Target, restriction endonuclease subunit R from the FCB group (possibly a single domain): MKRLNLPAYDFDIGSDDDGNTVIYDDIRRKYIRLTPEEWVRQHLVRYLIHDRGFPAAYTVVESGFQYAGTPVRADIIMHNRTGQPIMLVECKAPEISIKEVVFEQLSRYNTVIDARYLLASNGRVHYCCEHEASGGYAFLPEVPVFEKED

Starting nanobody (VHH): DVQLVESGGGLVQPGGSLRLSCAASGRTLSDYVVGWFRQAPGKEREFVVAIRSSGSPNDAVSLEGRFTISRDNAKNTVYLQINSLRPEDTAVYYCASQEDSKIVSLIRTSKYDYWGQGTLVTVSS

Structure prediction before any mutation:
Amino acid sequence: MKRLNLPAYDFDIGSDDDGNTVIYDDIRRKYIRLTPEEWVRQHLVRYLIHDRGFPAAYTVVESGFQYAGTPVRADIIMHNRTGQPIMLVECKAPEISIKEVVFEQLSRYNTVIDARYLLASNGRVHYCCEHEASGGYAFLPEVPVFEKED
Amino acid sequence: DVQLVESGGGLVQPGGSLRLSCAASGRTLSDYVVGWFRQAPGKEREFVVAIRSSGSPNDAVSLEGRFTISRDNAKNTVYLQINSLRPEDTAVYYCASQEDSKIVSLIRTSKYDYWGQGTLVTVSS
């Protein structure tokens, strides 16, 4: 798999009975087919939990999530310790450029979710925005560290 | 049960190629997943490539394209082909086997029940 601009982690990589390479997902507790985007997703989950301190509890990865009857298609949703969503994440394969339309999509989902942060990443470049009380978004210089007051 | 003996290691030049063999006795390898691992001095044993039991060529999993694995069930032997050798490839190479299943973890050393003694590959600088 391609090198990312994220720490290395100890993953469980294997094979299924169709000959596909698979990776064990600790959140979904099953082996998932390993694609370039999945490689990024698995790294970002580990990064947010272990290097940025986001709580692992309540983490949602690539599910058919419904929020107030509205489908949400964010790749990862991080939550605070009381189970409120605080970050929506969109993952792309490393060769895919992160374009502004990704943030338009995330902000649209965020009108329902009301998370504090939006993160878009291809594993090499990471863009993170914070939702401001005034209703806009401001870029952050880096992916934030989780603080219990948040 | 299964005894594994690696061979084919030695001193090679950068850019060269080498084929390692893993011969088994006691039981046939046709029912086993076979993996190749390597351990450079001062480093942990790391995964190189694996092949599932008696499958088609697409049953092989490698995290790097310079390494290919093949199986000859008639000789009860698995081969590791290493191309475009680099000094970083210098290590003791081990073959190992585990029972096959519908989904198998390939890179975890703790999943492999049988290990050979290893064969040394040295790539000159």
């Amino acid at each position: 798999m391609k090198r990312l601009n994220l720490p290395a982690y100890d993953f469980d990589i294997g094979s299924d009975d169709d000959g596909n390479t698979v990776i064990y997902d600790d959140i979904r507790r099953k082996y998932i087919r390993l694609t370039p985007e999945e490689w990024v997703r698995q790294h970002l989950v580990r990064y947010l939990i272990h290097d940025r301190g986001f709580p692992a509890a309540y983490t949602v990865v690539e599910s058919g999530f419904q929020y107030a009857g509205t489908p949400v298609r964010a790749d990862i949703i991080m939550h605070n310790r009381t189970g409120q969503p605080i970050m929506l994440v969109e993952c792309k394969a490393p060769e895919i450029s992160i374009k502004e339309v990704v943030f338009e999509q995330l902000s649209r989902y965020n009108t329902v979710i009301d998370a504090r942060y939006l993160l878009a990443s291809n594993g090499r470049v990471h863009y993170c925005c914070e939702h401001e009380a005034s209703g806009g978004y401001a870029f952050l210089p880096e992916v934030p560290v989780f603080e219990k007051e948040d | 049960d299964v005894q594994l003996v690696e061979s084919g290691g030695g001193l090679v030049q950068p850019g060269g190629s080498l084929r390692l063999s893993c011969a088994a006795s006691g039981r046939t390898l046709s029912d086993y997943v076979v993996g190749w691992f390597r351990q450079a001095p001062g480093k942990e044993r790391e995964f190189v490539v694996a092949i599932r039991s008696s499958g088609s060529p697409n049953d092989a999993v490698s995290l790097e394209g310079r390494f290919t694995i093949s199986r000859d069930n008639a000789k009860n032997t698995v081969y590791l082909q290493i191309n475009s050798l680099r000094p970083e490839d210098t290590a003791v190479y081990y073959c190992a086997s585990q029972e096959d299943s519908k989904i198998v973890s390939l890179i975890r050393t703790s999943k492999y029940d049988y290990w050979g003694q290893g064969t040394l590959v040295t790539v000159s600088s």

The site centred on an exposed target strand, Ile13 to Asp16, with aspartate-rich loops on either side and Tyr31 nearby. The nanobody's CDR3 lay along this stretch, joined to it by backbone hydrogen bonds, while Arg52 reached it from CDR2. Residues were numbered sequentially along each chain, not by an antibody scheme. All structures and outcomes were computed rather than measured. Each design was made from and compared with the current lead, initially the starting nanobody.

## Design 1: Ser105

Ser105 to Thr looked like a large step backward in predicted binding. The serine had hydrogen-bonded to target Asp12, and the mutant could not be placed reliably. Threonine retains a hydroxyl, so its extra methyl may have crowded the site or turned that hydroxyl away.

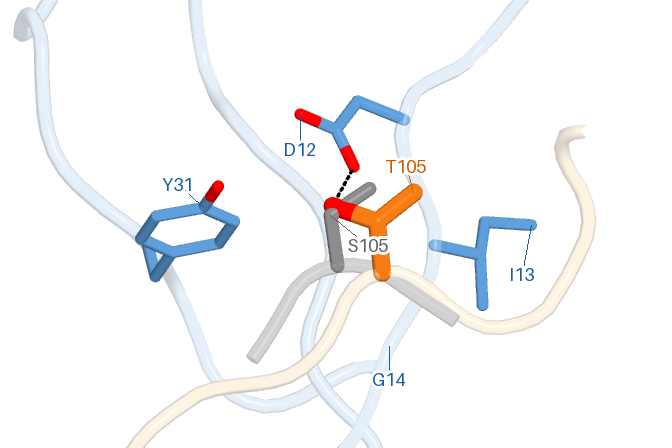
Ser105 to Thr near target Asp12, Ile13, Gly14 and Tyr31, with the old side chain gray, the new one orange and target residues blue. Here and below, any dashes link polar atoms that lie close in one sampled model; some don't hold up in repeat predictions, and the text doesn't count them.

## Design 2: Val104, Ile107 and Arg108

For Val104 to Ile, Ile107 to Gly and Arg108 to Gly, the prediction was a large loss of affinity. Val104 and Ile107 had paired with the backbone of target Ser15 and Ile13, respectively, and Arg108 had rested against target Asp12. No dependable complex emerged. Adjacent glycines may have loosened CDR3, although the mutations were not separated.

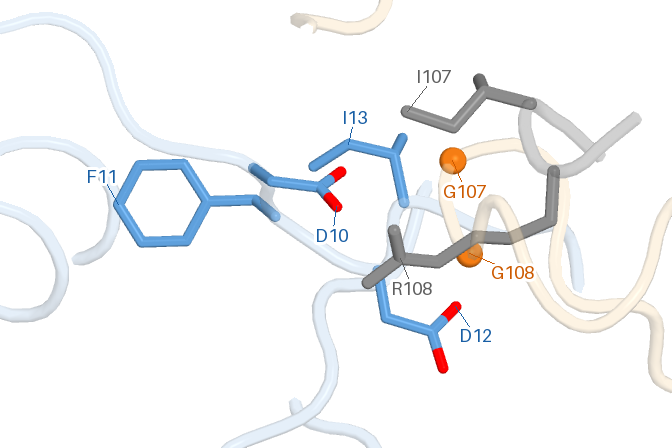
Ile107 to Gly and Arg108 to Gly beside target Asp10 through Ile13.

## Design 3: Leu106

The Leu106 to Phe variant was predicted to bind worse than the current lead. Leucine had bonded backbone to backbone with target Ile13 and covered target Gly14. The mutant's placement was uncertain, perhaps because a rigid ring fitted poorly so close to the strand.

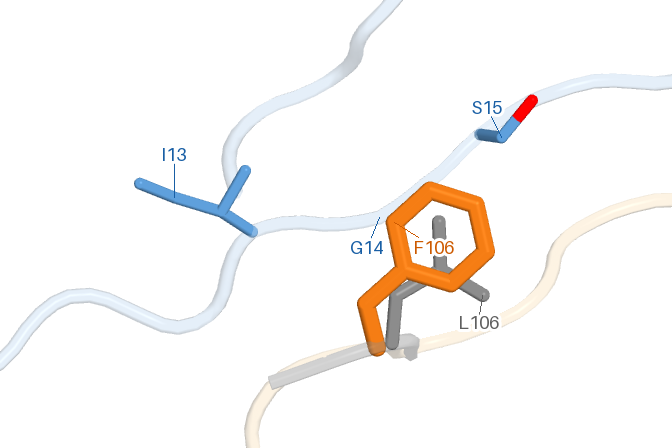
Leu106 to Phe near target Ile13, Gly14 and Ser15.

## Design 4: Arg108

Arg108 to Leu was predicted to benefit binding, and this design became the current lead. Both side chains lay against target Asp12, so the contacts did not explain the gain.

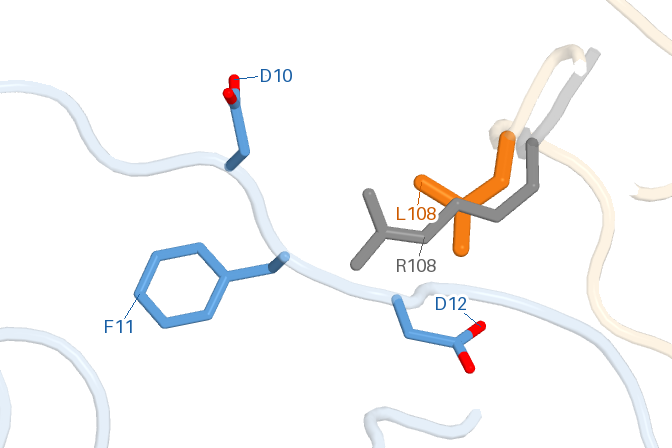
Arg108 to Leu beside target Asp10, Phe11 and Asp12.

## Design 5: Arg52

With Arg52 to Phe, predicted binding moved sharply downward. In the current lead, Arg52 hydrogen-bonded to target Ser15 and Asp16 and formed a salt bridge with target Asp17. Phenylalanine offers neither charge nor side-chain donors, which probably explained the lack of a well-defined complex.

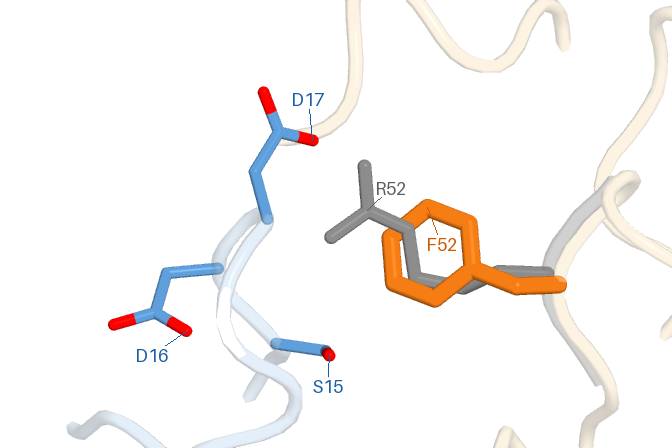
Arg52 to Phe, overlaid on the earlier pose, near target Ser15, Asp16 and Asp17.

## Design 6: Leu106

Leu106 to Gln looked essentially neutral in the prediction and was not carried forward. Glutamine preserved the backbone bond to target Ile13 and the packing on Gly14, and replaced packing on target Ser15 with hydrogen bonds. Those bonds may only have repaid the cost of taking a polar amide out of water.

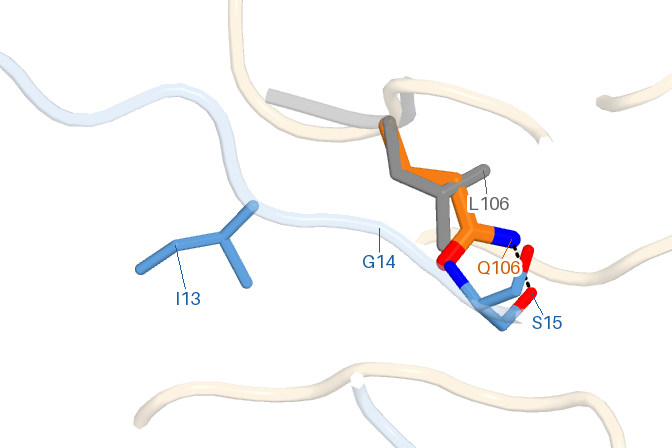
Leu106 to Gln beside target Ile13, Gly14 and Ser15.

## Design 7: Arg52, Ile103 and Val104

The computed verdict on Arg52 to Ala, Ile103 to Asn and Val104 to Thr was much weaker affinity. The binding mode was unresolved. Alanine could not supply the arginine's polar bonds, and asparagine was probably a poor substitute for Ile103 against target Asp16 and Tyr31, but no single mutation could be blamed.

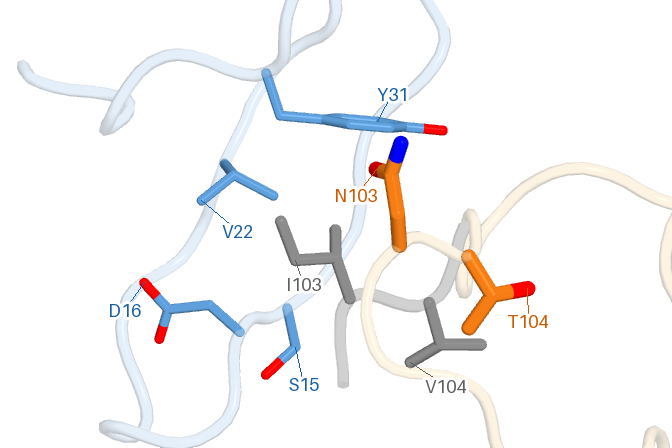
Ile103 to Asn and Val104 to Thr, overlaid on the earlier pose, near target Ser15, Asp16, Val22 and Tyr31.

## Design 8: Ile103, Leu106 and Ile107

The variant combining Ile103 to Leu, Leu106 to Met and Ile107 to Leu performed far worse than the current lead in the prediction. The original residues had lined the target strand and Tyr31, whereas the mutant found no convincing position. All remained hydrophobic, suggesting that shape mattered at one or more of these positions.

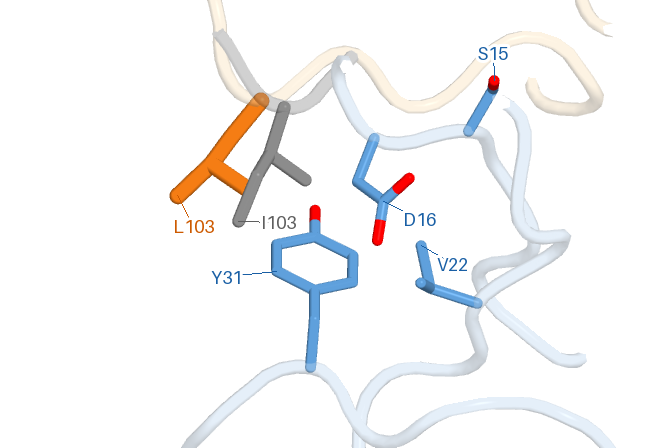
Ile103 to Leu, overlaid on the earlier pose, near target Ser15, Asp16, Val22 and Tyr31.

## Design 9: Ser105

Ser105 to Tyr was predicted to be highly detrimental to binding. The serine had bonded to target Asp12, but tyrosine gave no trustworthy complex. Together with the threonine result, this suggested that the hydroxyl had to sit on a very small side chain.

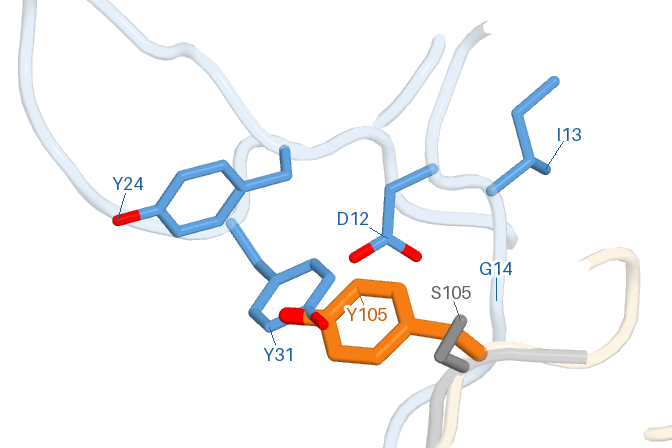
Ser105 to Tyr, overlaid on the earlier pose, among target Asp12, Gly14, Tyr24 and Tyr31.

## Design 10: Arg52, Ile103 and Val104

Arg52 to Ser, Ile103 to Leu and Val104 to Ile sent predicted binding steeply downward. The nanobody was not docked with confidence. Serine was probably too short to reproduce the arginine's bonds to target Ser15 through Asp17, although both CDR3 mutations had also appeared in earlier unfavorable combinations.

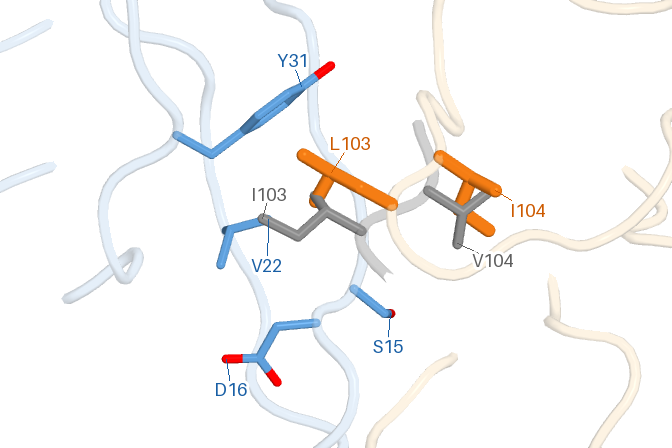
Ile103 to Leu and Val104 to Ile near target Ser15, Asp16, Val22 and Tyr31.

## Design 11: Ser101, Ile107 and Leu108

Ser101 to Thr, Ile107 to Phe and Leu108 to Thr together looked like a step backward in modelled binding. Phe107 kept the contacts with target Ile13 and also reached target Met1. However, Thr108 only grazed target Asp12, and position 101 lost its faint contact with target Asp17. Reduced packing at 108 was one possible cause.

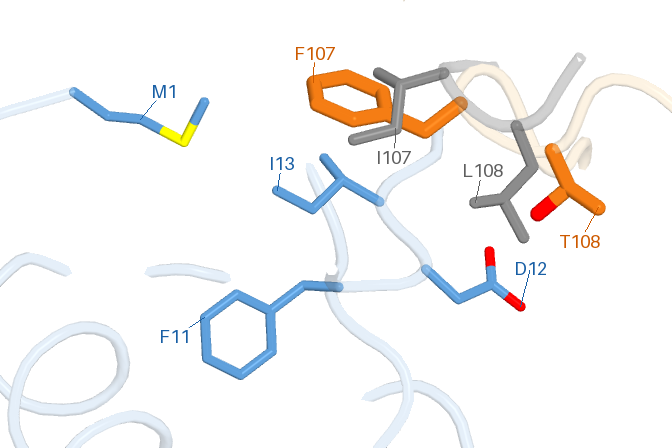
Ile107 to Phe and Leu108 to Thr near target Met1, Phe11, Asp12 and Ile13.

## Design 12: Lys102

For Lys102 to Asn, the prediction pointed to a large loss of affinity. Lysine had lain against target Asp17 and shared a backbone hydrogen bond with it, while the mutant had no settled orientation. Asparagine could in principle make the same backbone bond, so lysine's length or positive charge probably mattered beside this acidic loop.

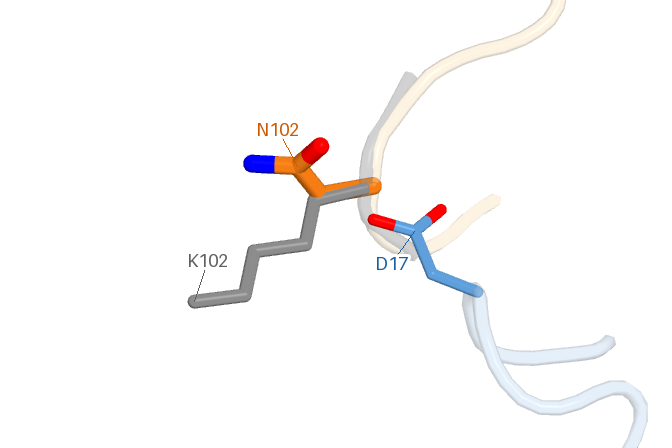
Lys102 to Asn beside target Asp17.

## Design 13: Ser56, Ile107 and Leu108

The variant with Ser56 to His, Ile107 to Ser and Leu108 to Arg was predicted to bind better than the current lead and replaced it. His56 met target Gly19, where serine had made no steady contact. Ser107 kept the contacts with target Ile13 and added hydrogen bonds to the backbone of target Phe11 and Ile13. The restored Arg108 still lay against target Asp12 and now formed a salt bridge with target Asp10.

Elsewhere, binder Asn58 gained a hydrogen bond to target Ser15, while Arg52 lost its bond to that residue's backbone. The new contacts plausibly outweighed giving up Leu108, but no mutation could be credited alone.

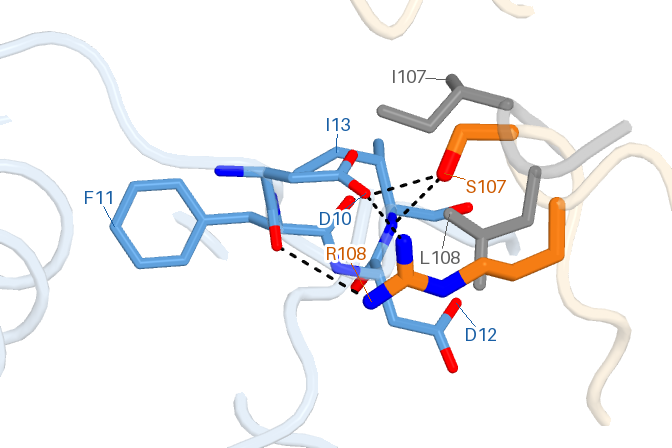
Ile107 to Ser and Leu108 to Arg beside target Asp10 through Ile13.

## Design 14: Asn58, Ile103 and Ser107

Applied together, Asn58 to Asp, Ile103 to Val and Ser107 to Ala were predicted to be severely detrimental. No reliable interface remained. Asn58 had hydrogen-bonded to target Ser15 and Gly19, and aspartate there may have been repelled by the acidic loop. Valine also offered less surface to target Tyr31, and alanine lacked the hydroxyl that had engaged the target backbone. Any of these could have contributed.

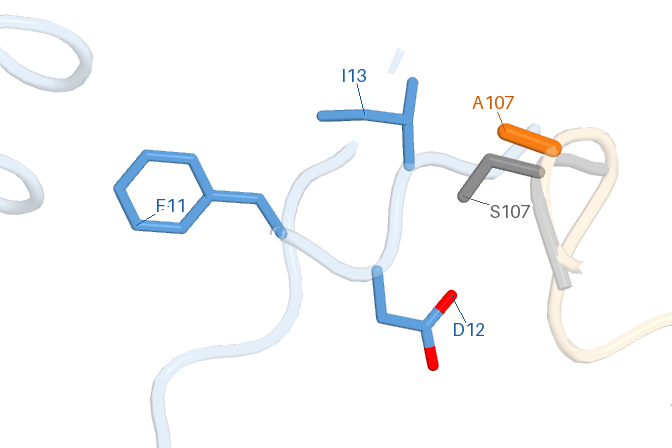
Ser107 to Ala, overlaid on the earlier pose, near target Phe11, Asp12 and Ile13.

## Design 15: Ser53

With Ser53 to Arg, predicted binding moved upward, and the mutation was kept. Neither residue at this CDR2 position touched the target steadily. Nearby, binder Arg52, His56 and Asn58 gained hydrogen bonds to the backbone of target Ser15, Asp17 and Asp18, respectively, while Asn58 released Ser15. The effect was presumably indirect, through loop conformation or long-range attraction to the acidic site.

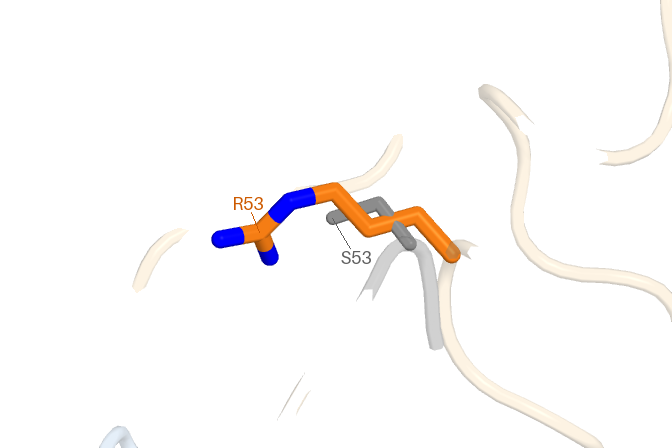
Ser53 to Arg, with no target residue close enough to be drawn.

## The resulting nanobody

The best design overall was design 15: DVQLVESGGGLVQPGGSLRLSCAASGRTLSDYVVGWFRQAPGKEREFVVAIRRSGHPNDAVSLEGRFTISRDNAKNTVYLQINSLRPEDTAVYYCASQEDSKIVSLSRTSKYDYWGQGTLVTVSS

It carried Ser53 to Arg, Ser56 to His and Ile107 to Ser, and was predicted to bind far better than the starting nanobody. Its confidently modelled interface also included framework residues, with Val61 against target Thr21 and Leu63 engaging target Met1 and Ile13.

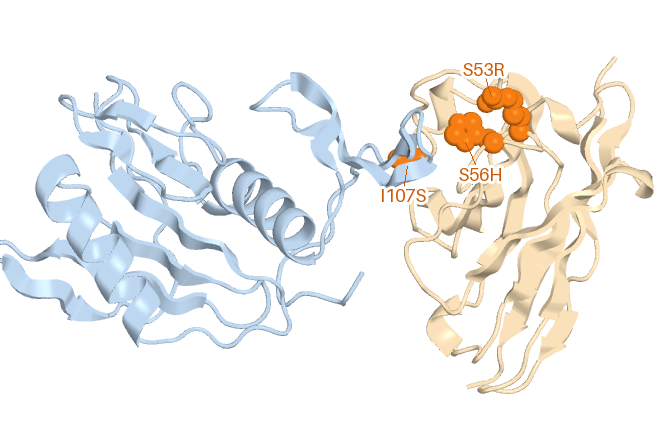
The whole final complex, with the target pale blue, the binder pale orange and side chains that differ from the start as orange spheres.

## What the predictions favored

The predictions favored a CDR3 that paired with the target backbone through positions 102, 104, 106 and 107. Single mutations supported long, positive side chains at binder positions 52 and 102 beside the acidic loop, a small serine at 105 facing target Asp12, and arginine at 53 just outside the interface. Position 106 accepted leucine or glutamine. Evidence for hydrophobic, branched Ile103 and Val104, and for hydrogen-bonding His56, Asn58 and Ser107, came only from contacts and combined mutations. At 108, leucine was preferred in a direct comparison, although the best design used arginine to reach target Asp10 despite the nearby like charge of target Arg46.

The predictions disfavored aromatic rings at binder positions 52, 105 and 106, even modest added bulk at 105, neutral replacements for Arg52 or Lys102, and combinations that reshaped positions 103 and 104.